Scientist: What stands out on this target is a tryptophan in a loop, a broad aromatic surface. Next to it are a strand edge and a helix rich in acidic residues. The target is a putative pterin-4-alpha-carbinolamine dehydratase, and the binder is a 77-residue minibinder.

Target sequence: MNTLNNQPCEACRADAPEVSEQEKESLFPQIPEWIQVEEDGVEKLQRHFSFRNFEQALAFTNQVGQLAEREGHHPAILTEYGKVTVTWWTHKINGLHRNDFICAAKTDTLLDQ
Starting binder sequence: DPRLRIYVPISPESEVGRALLRLLEAGSNDVDEIVELLADNPNFRAYLDDGYYAESVDIDQRNPDGLFVPLDLRKRQ

The predicted pose of the binder on its target:
Amino acid sequence: MNTLNNQPCEACRADAPEVSEQEKESLFPQIPEWIQVEEDGVEKLQRHFSFRNFEQALAFTNQVGQLAEREGHHPAILTEYGKVTVTWWTHKINGLHRNDFICAAKTDTLLDQ
Amino acid sequence: DPRLRIYVPISPESEVGRALLRLLEAGSNDVDEIVELLADNPNFRAYLDDGYYAESVDIDQRNPDGLFVPLDLRKRQ
Repeated sequence: MNTLNNQPCEACRADAPEVSEQEKESLFPQIPEWIQVEEDGVEKLQRHFSFRNFEQALAFTNQVGQLAEREGHHPAILTEYGKVTVTWWTHKINGLHRNDFICAAKTDTLLDQ
Repeated sequence: DPRLRIYVPISPESEVGRALLRLLEAGSNDVDEIVELLADNPNFRAYLDDGYYAESVDIDQRNPDGLFVPLDLRKRQ
């Protein structure tokens, strides 16, 4: 079984194709807690994380930020009282790249720590 | 913009997935019934708590293992 969370992010060229609908069929089962959202024609991966309070939400936010720096790929992070919403997509292609799925899977592993 | 499209992936082997597939086979697309099946999904719940409602829903099975629920959400003012 290929595990997305063990793969490094790849360099992404501006002309890289978005992941196909066929590829999504094998990728989404590996990140079952994530949904796809579409904003202004741009497909993105999103997950809502719940926490007891703002301190825990902020700590998780910082972990996601550190992951993003290690991978060289960055999400949108919305931190609210008891909730963090993480959204991954690739600006360079205005859509979803395999890196977004890799980073979503790695985001999930932060909950084990 | 008050309009948002989301796609919720569902395992076809889950209790919810099996119920959705029965609806698909029956040709049913009742918005309220599908929304009720998704009511406990944390991502959908988060949007409901933020004041969104499902304007339309569909059941999309891309292959035997690929089941999605596309929803068009609109935010109440």

How does the starting design sit on that site?

Colleague: The tryptophan is Trp34 of the target, and the binder's Pro9 rests against it, along with target Phe28 and Ile35. The binder's first strand runs beside target residues 35 to 39, where Arg5 and Tyr7 make backbone hydrogen bonds to Glu38 and Gln36. From a binder helix, Asn43 and Tyr47 reach target residues 46 to 48. Arg62, Asn63 and Phe68 face the target helix carrying Glu21, Glu25 and Phe28. Keep in mind that these structures, and every verdict on whether an edit helps or hurts, come from computation; no experiment has checked them.

Scientist: The first edit is proline 9 to leucine, on the binder's first strand. Which describes the variant better: a stronger binder than the working design, or a weaker one?

Colleague: A weaker one, by a large predicted margin, so proline stays. Pro9 touches target Phe28, Trp34 and Ile35. With leucine, the prediction no longer settles on a clear placement, so there are no new contacts to compare. Leucine is greasy too, which suggests that hydrophobicity alone isn't enough here.

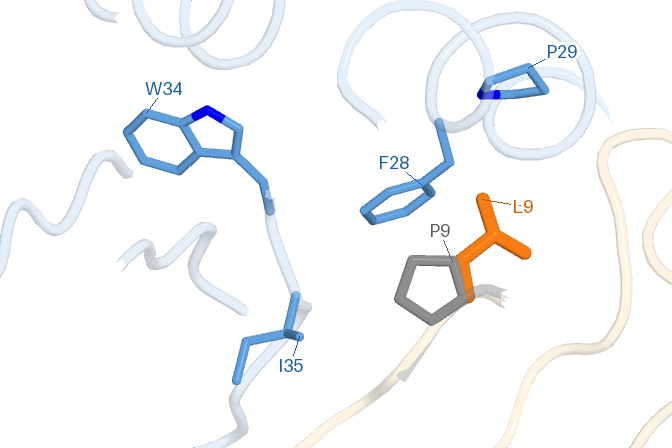
Close-up of proline 9 to leucine, the variant laid onto the earlier design's pose, with the old side chain gray, the new one orange, and target Phe28, Pro29, Trp34 and Ile35 blue. Dashes in these pictures mark polar contacts in a single prediction; the text counts only contacts that most of the models share.

Scientist: Next is tyrosine 7 to methionine, on the same strand. Is that something I'd regret ordering, binding-wise?

Colleague: No, it is predicted to improve binding, and methionine joins the working design. Tyr7 lies against target Gln36 and hydrogen-bonds to Glu38. Met7 gives up the Glu38 bond but reaches Phe28, still touching Gln36 and keeping the backbone bond there. A likely reason is that a flexible, apolar side chain suits Phe28 better than a tyrosine suits this spot.

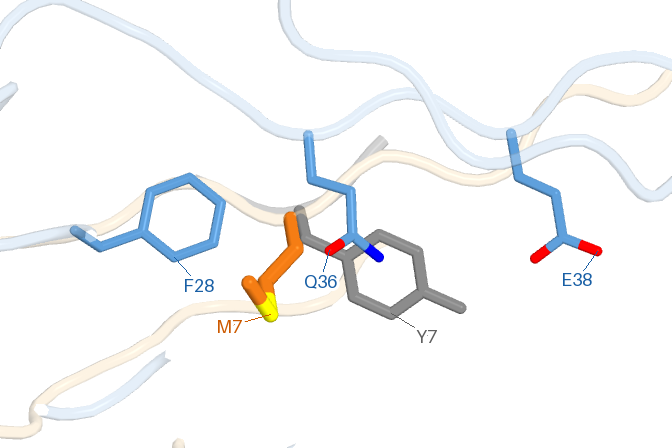
Close-up of tyrosine 7 to methionine, with target Phe28, Gln36 and Glu38.

Scientist: Phenylalanine 68 to methionine, on the third strand. Tighter or looser binding?

Colleague: Looser, according to the prediction, so phenylalanine stays. Both side chains rest against target Phe28, so the direct contact survives. What goes is the ring, and perhaps an aromatic partner suits Phe28 better. Pro9 also loses its contact with Trp34 in this model.

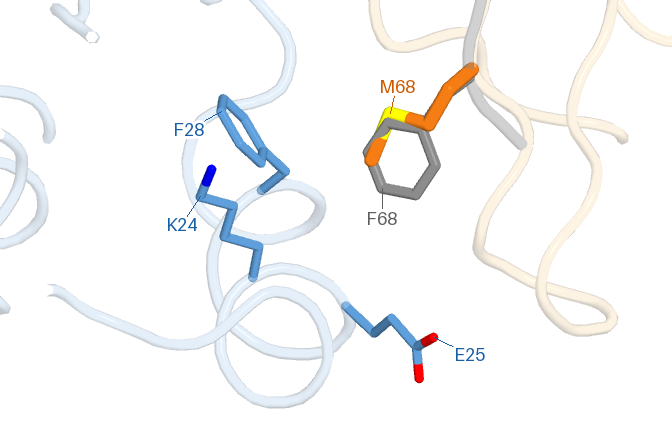
Close-up of phenylalanine 68 to methionine, with target Lys24, Glu25 and Phe28.

Scientist: Now asparagine 43 to aspartate, on the binder's third helix. If we make that edit, do we lose affinity?

Colleague: Yes, a large loss is predicted, and the working design keeps asparagine. The Asn43 side chain hydrogen-bonds to the backbone of target Glu33 and His48, and to the His48 side chain, while touching Ile35. Asp43 keeps only the Ile35 contact. Its negative charge beside Glu33 probably doesn't help. Met7 and Pro9 also lose their contacts with Phe28, although Leu4 and Tyr47 pick up new ones.

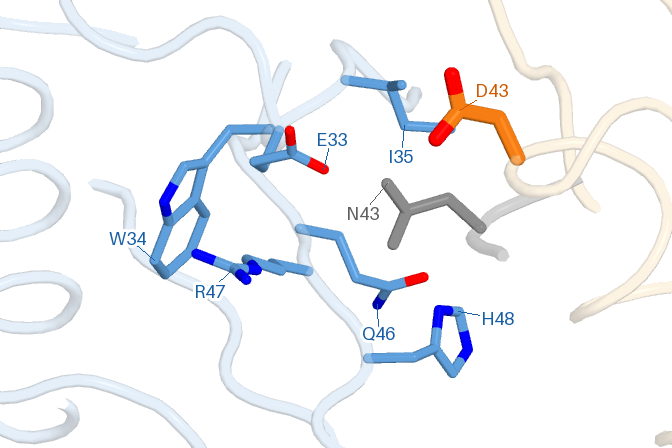
Close-up of asparagine 43 to aspartate, with target Glu33, Trp34, Ile35, Gln46, Arg47 and His48.

Scientist: Isoleucine 6 to leucine, back on the first strand. How would you categorise it: affinity-enhancing, affinity-reducing or affinity-neutral?

Colleague: Affinity-neutral, as predicted, so the working design doesn't change. Ile6 sits against target Ile35 and Val37, and Leu6 does the same. The two side chains are similar in size and equally apolar, which fits the result.

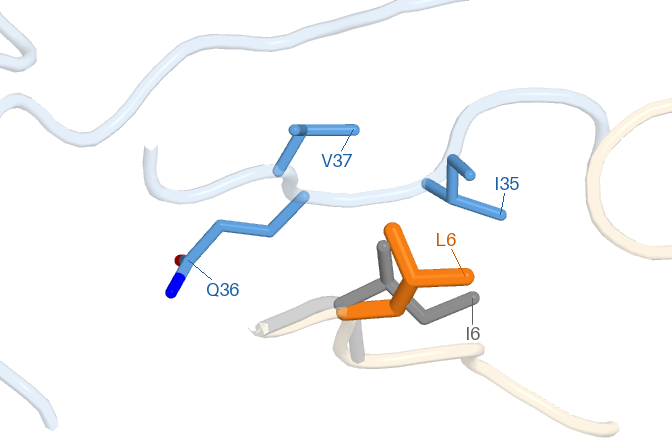
Close-up of isoleucine 6 to leucine, with target Ile35, Gln36 and Val37.

Scientist: Asparagine 43 again, this time to histidine. Is binding to the target worse or better?

Colleague: Worse, the prediction says, and asparagine stays. His43 still hydrogen-bonds to the backbone of Glu33 and touches Glu33 and Ile35, but both bonds to target His48 are gone. Aspartate loses those too, so bonding to Glu33 and His48 together may be what matters. A new salt bridge from binder Asp50 to target Lys83 doesn't make up for it.

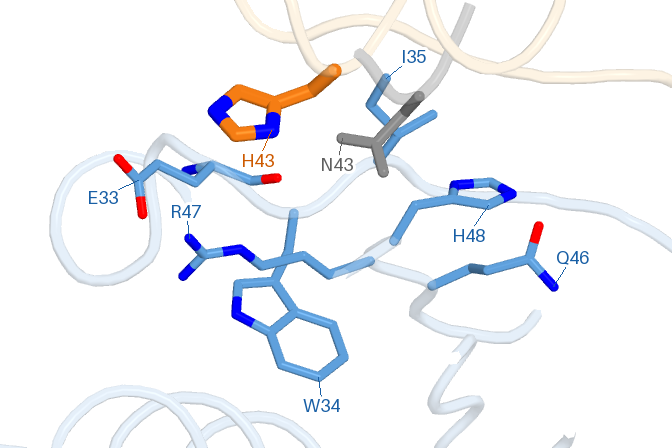
Close-up of asparagine 43 to histidine, with target Glu33, Trp34, Ile35, Gln46, Arg47 and His48.

Scientist: Proline 2 to arginine, near the start of the binder. A stronger binder than the working design, or a weaker one?

Colleague: A stronger one is predicted, and arginine is carried forward. The contacts don't explain it: neither Pro2 nor Arg2 holds a steady contact with the target. The one change is elsewhere, where Tyr47 now rests against His48. Arginine's positive charge might suit a target surface this rich in acids, but that is a guess.

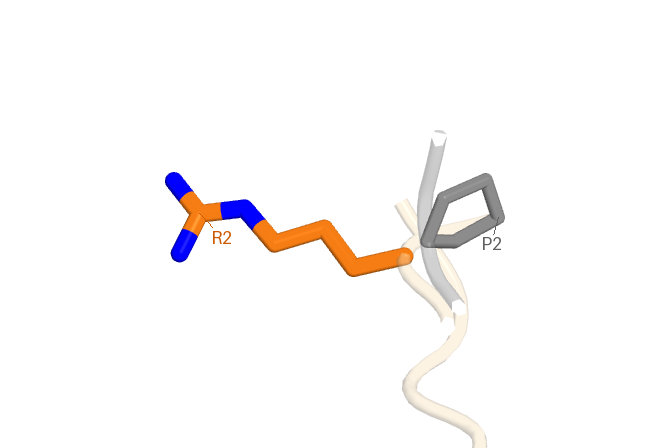
Close-up of proline 2 to arginine, with no target residue close enough to be drawn.

Scientist: Arginine 62 to proline, on the second strand. Would I regret ordering it?

Colleague: Probably; binding is predicted to get worse, so arginine stays. Arg62 forms a salt bridge with target Glu21 and lies against Glu25. Pro62 has no steady contact with the target. Losing a positive charge that pairs with an acid is the likely reason.

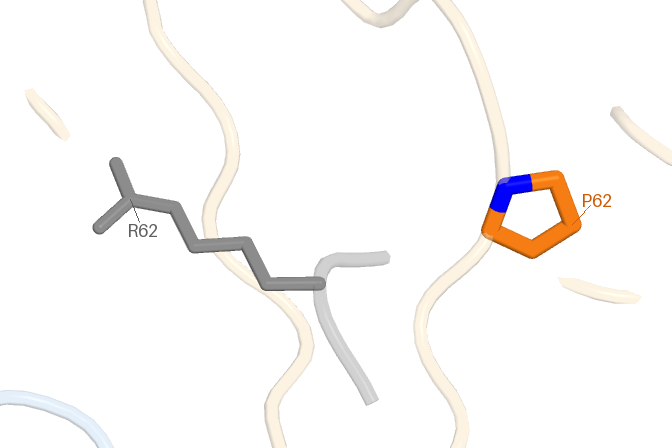
Close-up of arginine 62 to proline, the old binder laid onto the new pose, with no target residue close enough to be drawn.

Scientist: Glycine 66 to alanine, on the third strand. Tighter or looser?

Colleague: Tighter, by prediction, and alanine enters the working design. Gly66 has no steady contact, whereas Ala66 touches target Glu25. That small added contact may be the source of the gain, even though Tyr47 loses His48 and Phe68 loses a contact with Glu25.

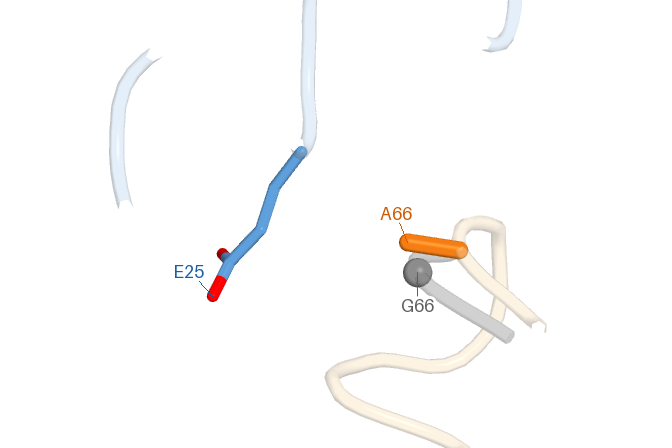
Close-up of glycine 66 to alanine, with target Glu25.

Scientist: Back to proline 9, now to valine. Do we lose affinity?

Colleague: Yes, and the predicted drop is large, so proline stays again. Val9 keeps Phe28 but loses Trp34 and Ile35. As with leucine, an apolar replacement isn't enough; proline's own shape seems to matter. Arg62 and Ala66 also lose their contacts with Glu25, while Asn63 gains a bond to that residue's backbone.

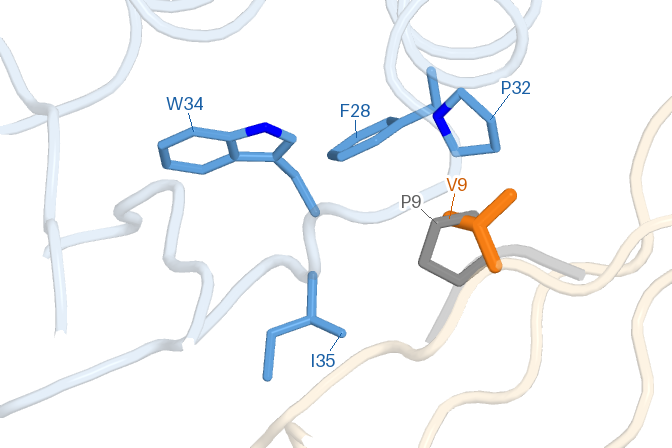
Close-up of proline 9 to valine, with target Phe28, Pro32, Trp34 and Ile35.

Scientist: Phenylalanine 68 to alanine. Enhancing, reducing or neutral for affinity?

Colleague: Affinity-reducing, as modelled, so the working design keeps phenylalanine. Phe68 covers target Phe28, and Ala68 is too small to hold any steady contact. Methionine also does worse here while still touching Phe28, so both results fit a preference for the ring. Arg62 loses Glu21 and Glu25 in this model as well, which may add to the harm.

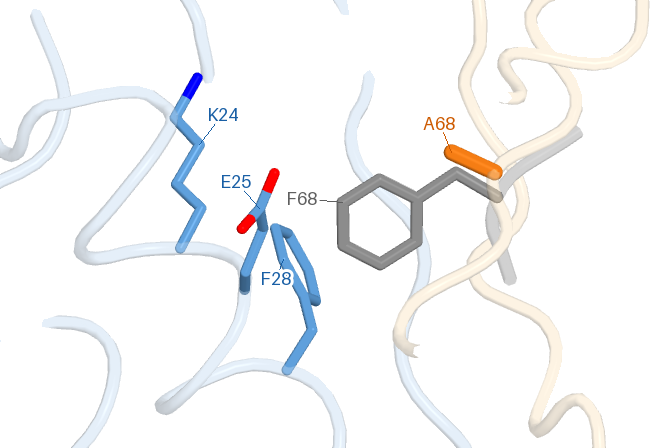
Close-up of phenylalanine 68 to alanine, with target Lys24, Glu25 and Phe28.

Scientist: Tyrosine 47 to glutamate, on the third helix. Better or worse binding to the target?

Colleague: Far worse, according to the prediction, and tyrosine stays. Tyr47 hydrogen-bonds to target Gln46. Glu47 only grazes Gln46 and His48, and nearby Asn43 loses its bond to the His48 side chain. The shorter, charged side chain seems a poor stand-in for tyrosine's polar-tipped ring.

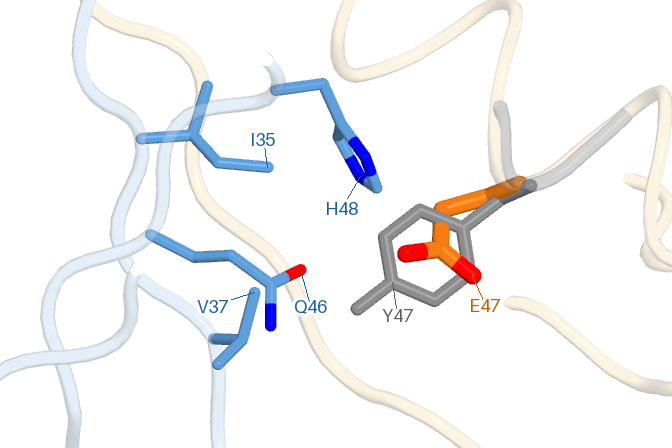
Close-up of tyrosine 47 to glutamate, with target Ile35, Val37, Gln46 and His48.

Scientist: Asparagine 63 to tyrosine, on the second strand. Is the variant a stronger binder or a weaker one?

Colleague: A weaker one, the model predicts, so asparagine is kept. Asn63 hydrogen-bonds to target Glu25. Tyr63 loses that bond but spreads over Glu21, Gln22 and Glu25. More contact doesn't mean better binding here, perhaps because a bulky ring gains little from polar neighbours. Pro9 also loses Trp34, and Arg62 loses its contact with Glu25.

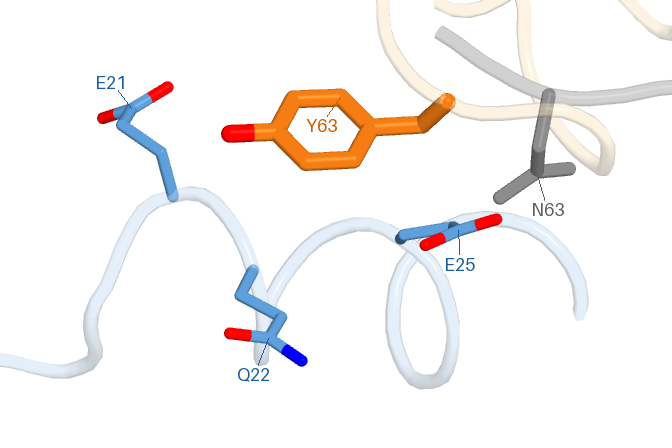
Close-up of asparagine 63 to tyrosine, with target Glu21, Gln22 and Glu25.

Scientist: Methionine 7 to tyrosine, which restores the original residue in the current background. Would I regret that one?

Colleague: Probably; binding is predicted to be far worse, so methionine stays. Tyr7 regains the hydrogen bond to Glu38 but loses Phe28. This agrees with the earlier step in the other direction: the apolar contact seems worth more than the extra polar bond. Arg62 and Ala66 lose Glu25 too.

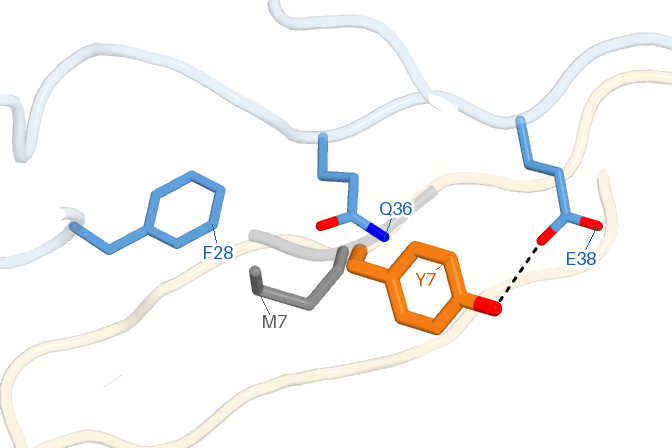
Close-up of methionine 7 to tyrosine, with target Phe28, Gln36 and Glu38.

Scientist: Isoleucine 6 to leucine once more, now that the working design has changed around it. Tighter or looser?

Colleague: Neither, really; predicted binding is about the same, and isoleucine remains. Both side chains again rest against Ile35 and Val37, so the swap looks just as interchangeable in this background.

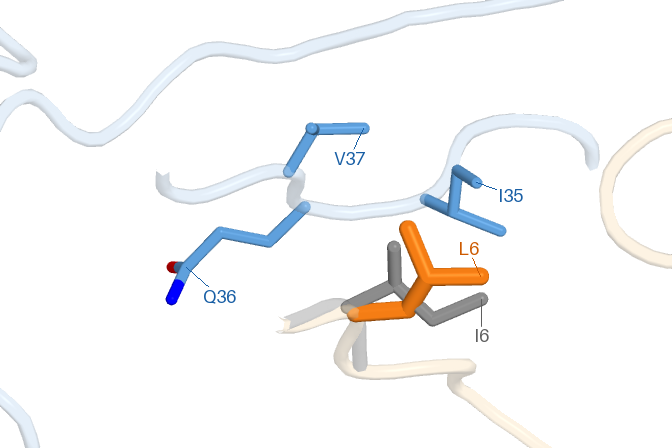
Close-up of isoleucine 6 to leucine in the later background, with target Ile35, Gln36 and Val37.

Scientist: Leucine 4 to isoleucine, at the outer part of the first strand. Do we lose affinity?

Colleague: No, affinity is predicted to hold about level, and leucine stays. Leu4 only grazes Val37, Glu38 and Glu39, while Ile4 settles against Glu39. Swapping one apolar side chain for another of the same size changes little.

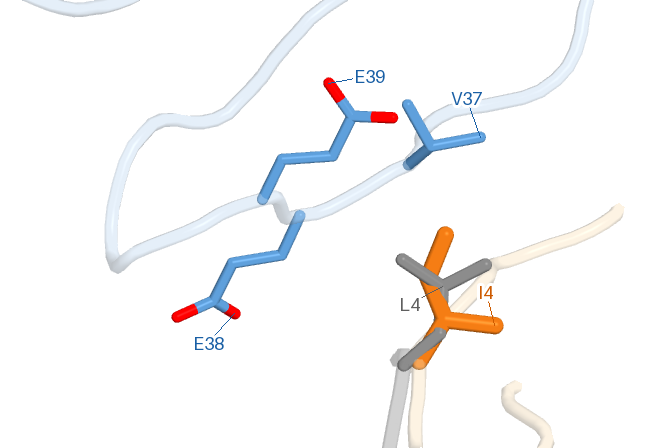
Close-up of leucine 4 to isoleucine, with target Val37, Glu38 and Glu39.

Scientist: Aspartate 65 to tryptophan, in a loop. Which category?

Colleague: Affinity-neutral, by prediction, so aspartate stays. Asp65 grazes target Pro29, and Trp65 merely grazes Pro29 and Glu25. Arg62 gains a contact with Glu21, but a large ring that finds no firm contact has little to offer.

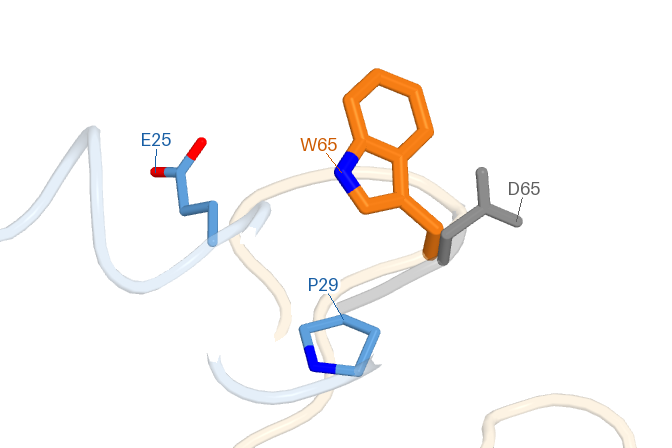
Close-up of aspartate 65 to tryptophan, with target Glu25 and Pro29.

Scientist: So where does the working design end up?

Colleague: With three edits: proline 2 to arginine, tyrosine 7 to methionine and glycine 66 to alanine. Together they are predicted to bind far better than the start, and this is the best design overall.

Final binder sequence: DRRLRIMVPISPESEVGRALLRLLEAGSNDVDEIVELLADNPNFRAYLDDGYYAESVDIDQRNPDALFVPLDLRKRQ

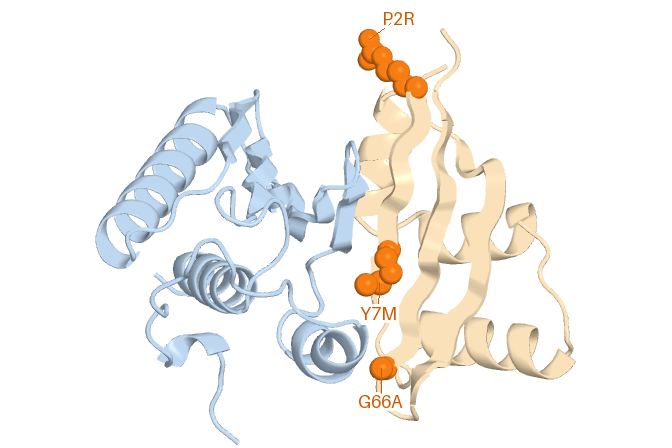
The whole final complex, target pale blue and binder pale orange, with the side chains that differ from the start as orange spheres.

Scientist: What does this target want from a binder, then?

Colleague: The predictions favor an apolar first strand along target residues 35 to 39. Position 7 wants methionine reaching Phe28, and position 6 accepts isoleucine or leucine. Position 9 wants proline against Phe28, Trp34 and Ile35; leucine and valine both fail there.

On the helix, position 43 needs a neutral side chain that can hydrogen-bond to both Glu33 and His48, as asparagine does. Position 47 favors tyrosine over glutamate, the only alternative tried.

Facing the acidic helix, keep arginine at 62 for Glu21, asparagine at 63 for Glu25, and an aromatic ring at 68 for Phe28. A small alanine at 66 helps. Arginine at 2 also helps, for reasons the contacts leave open.

Avoid an acid at 43 or 47, and avoid adding bulk at 63 just to gain contact. Several losing edits also disturb contacts elsewhere, so the blame can't rest wholly on the edited residue.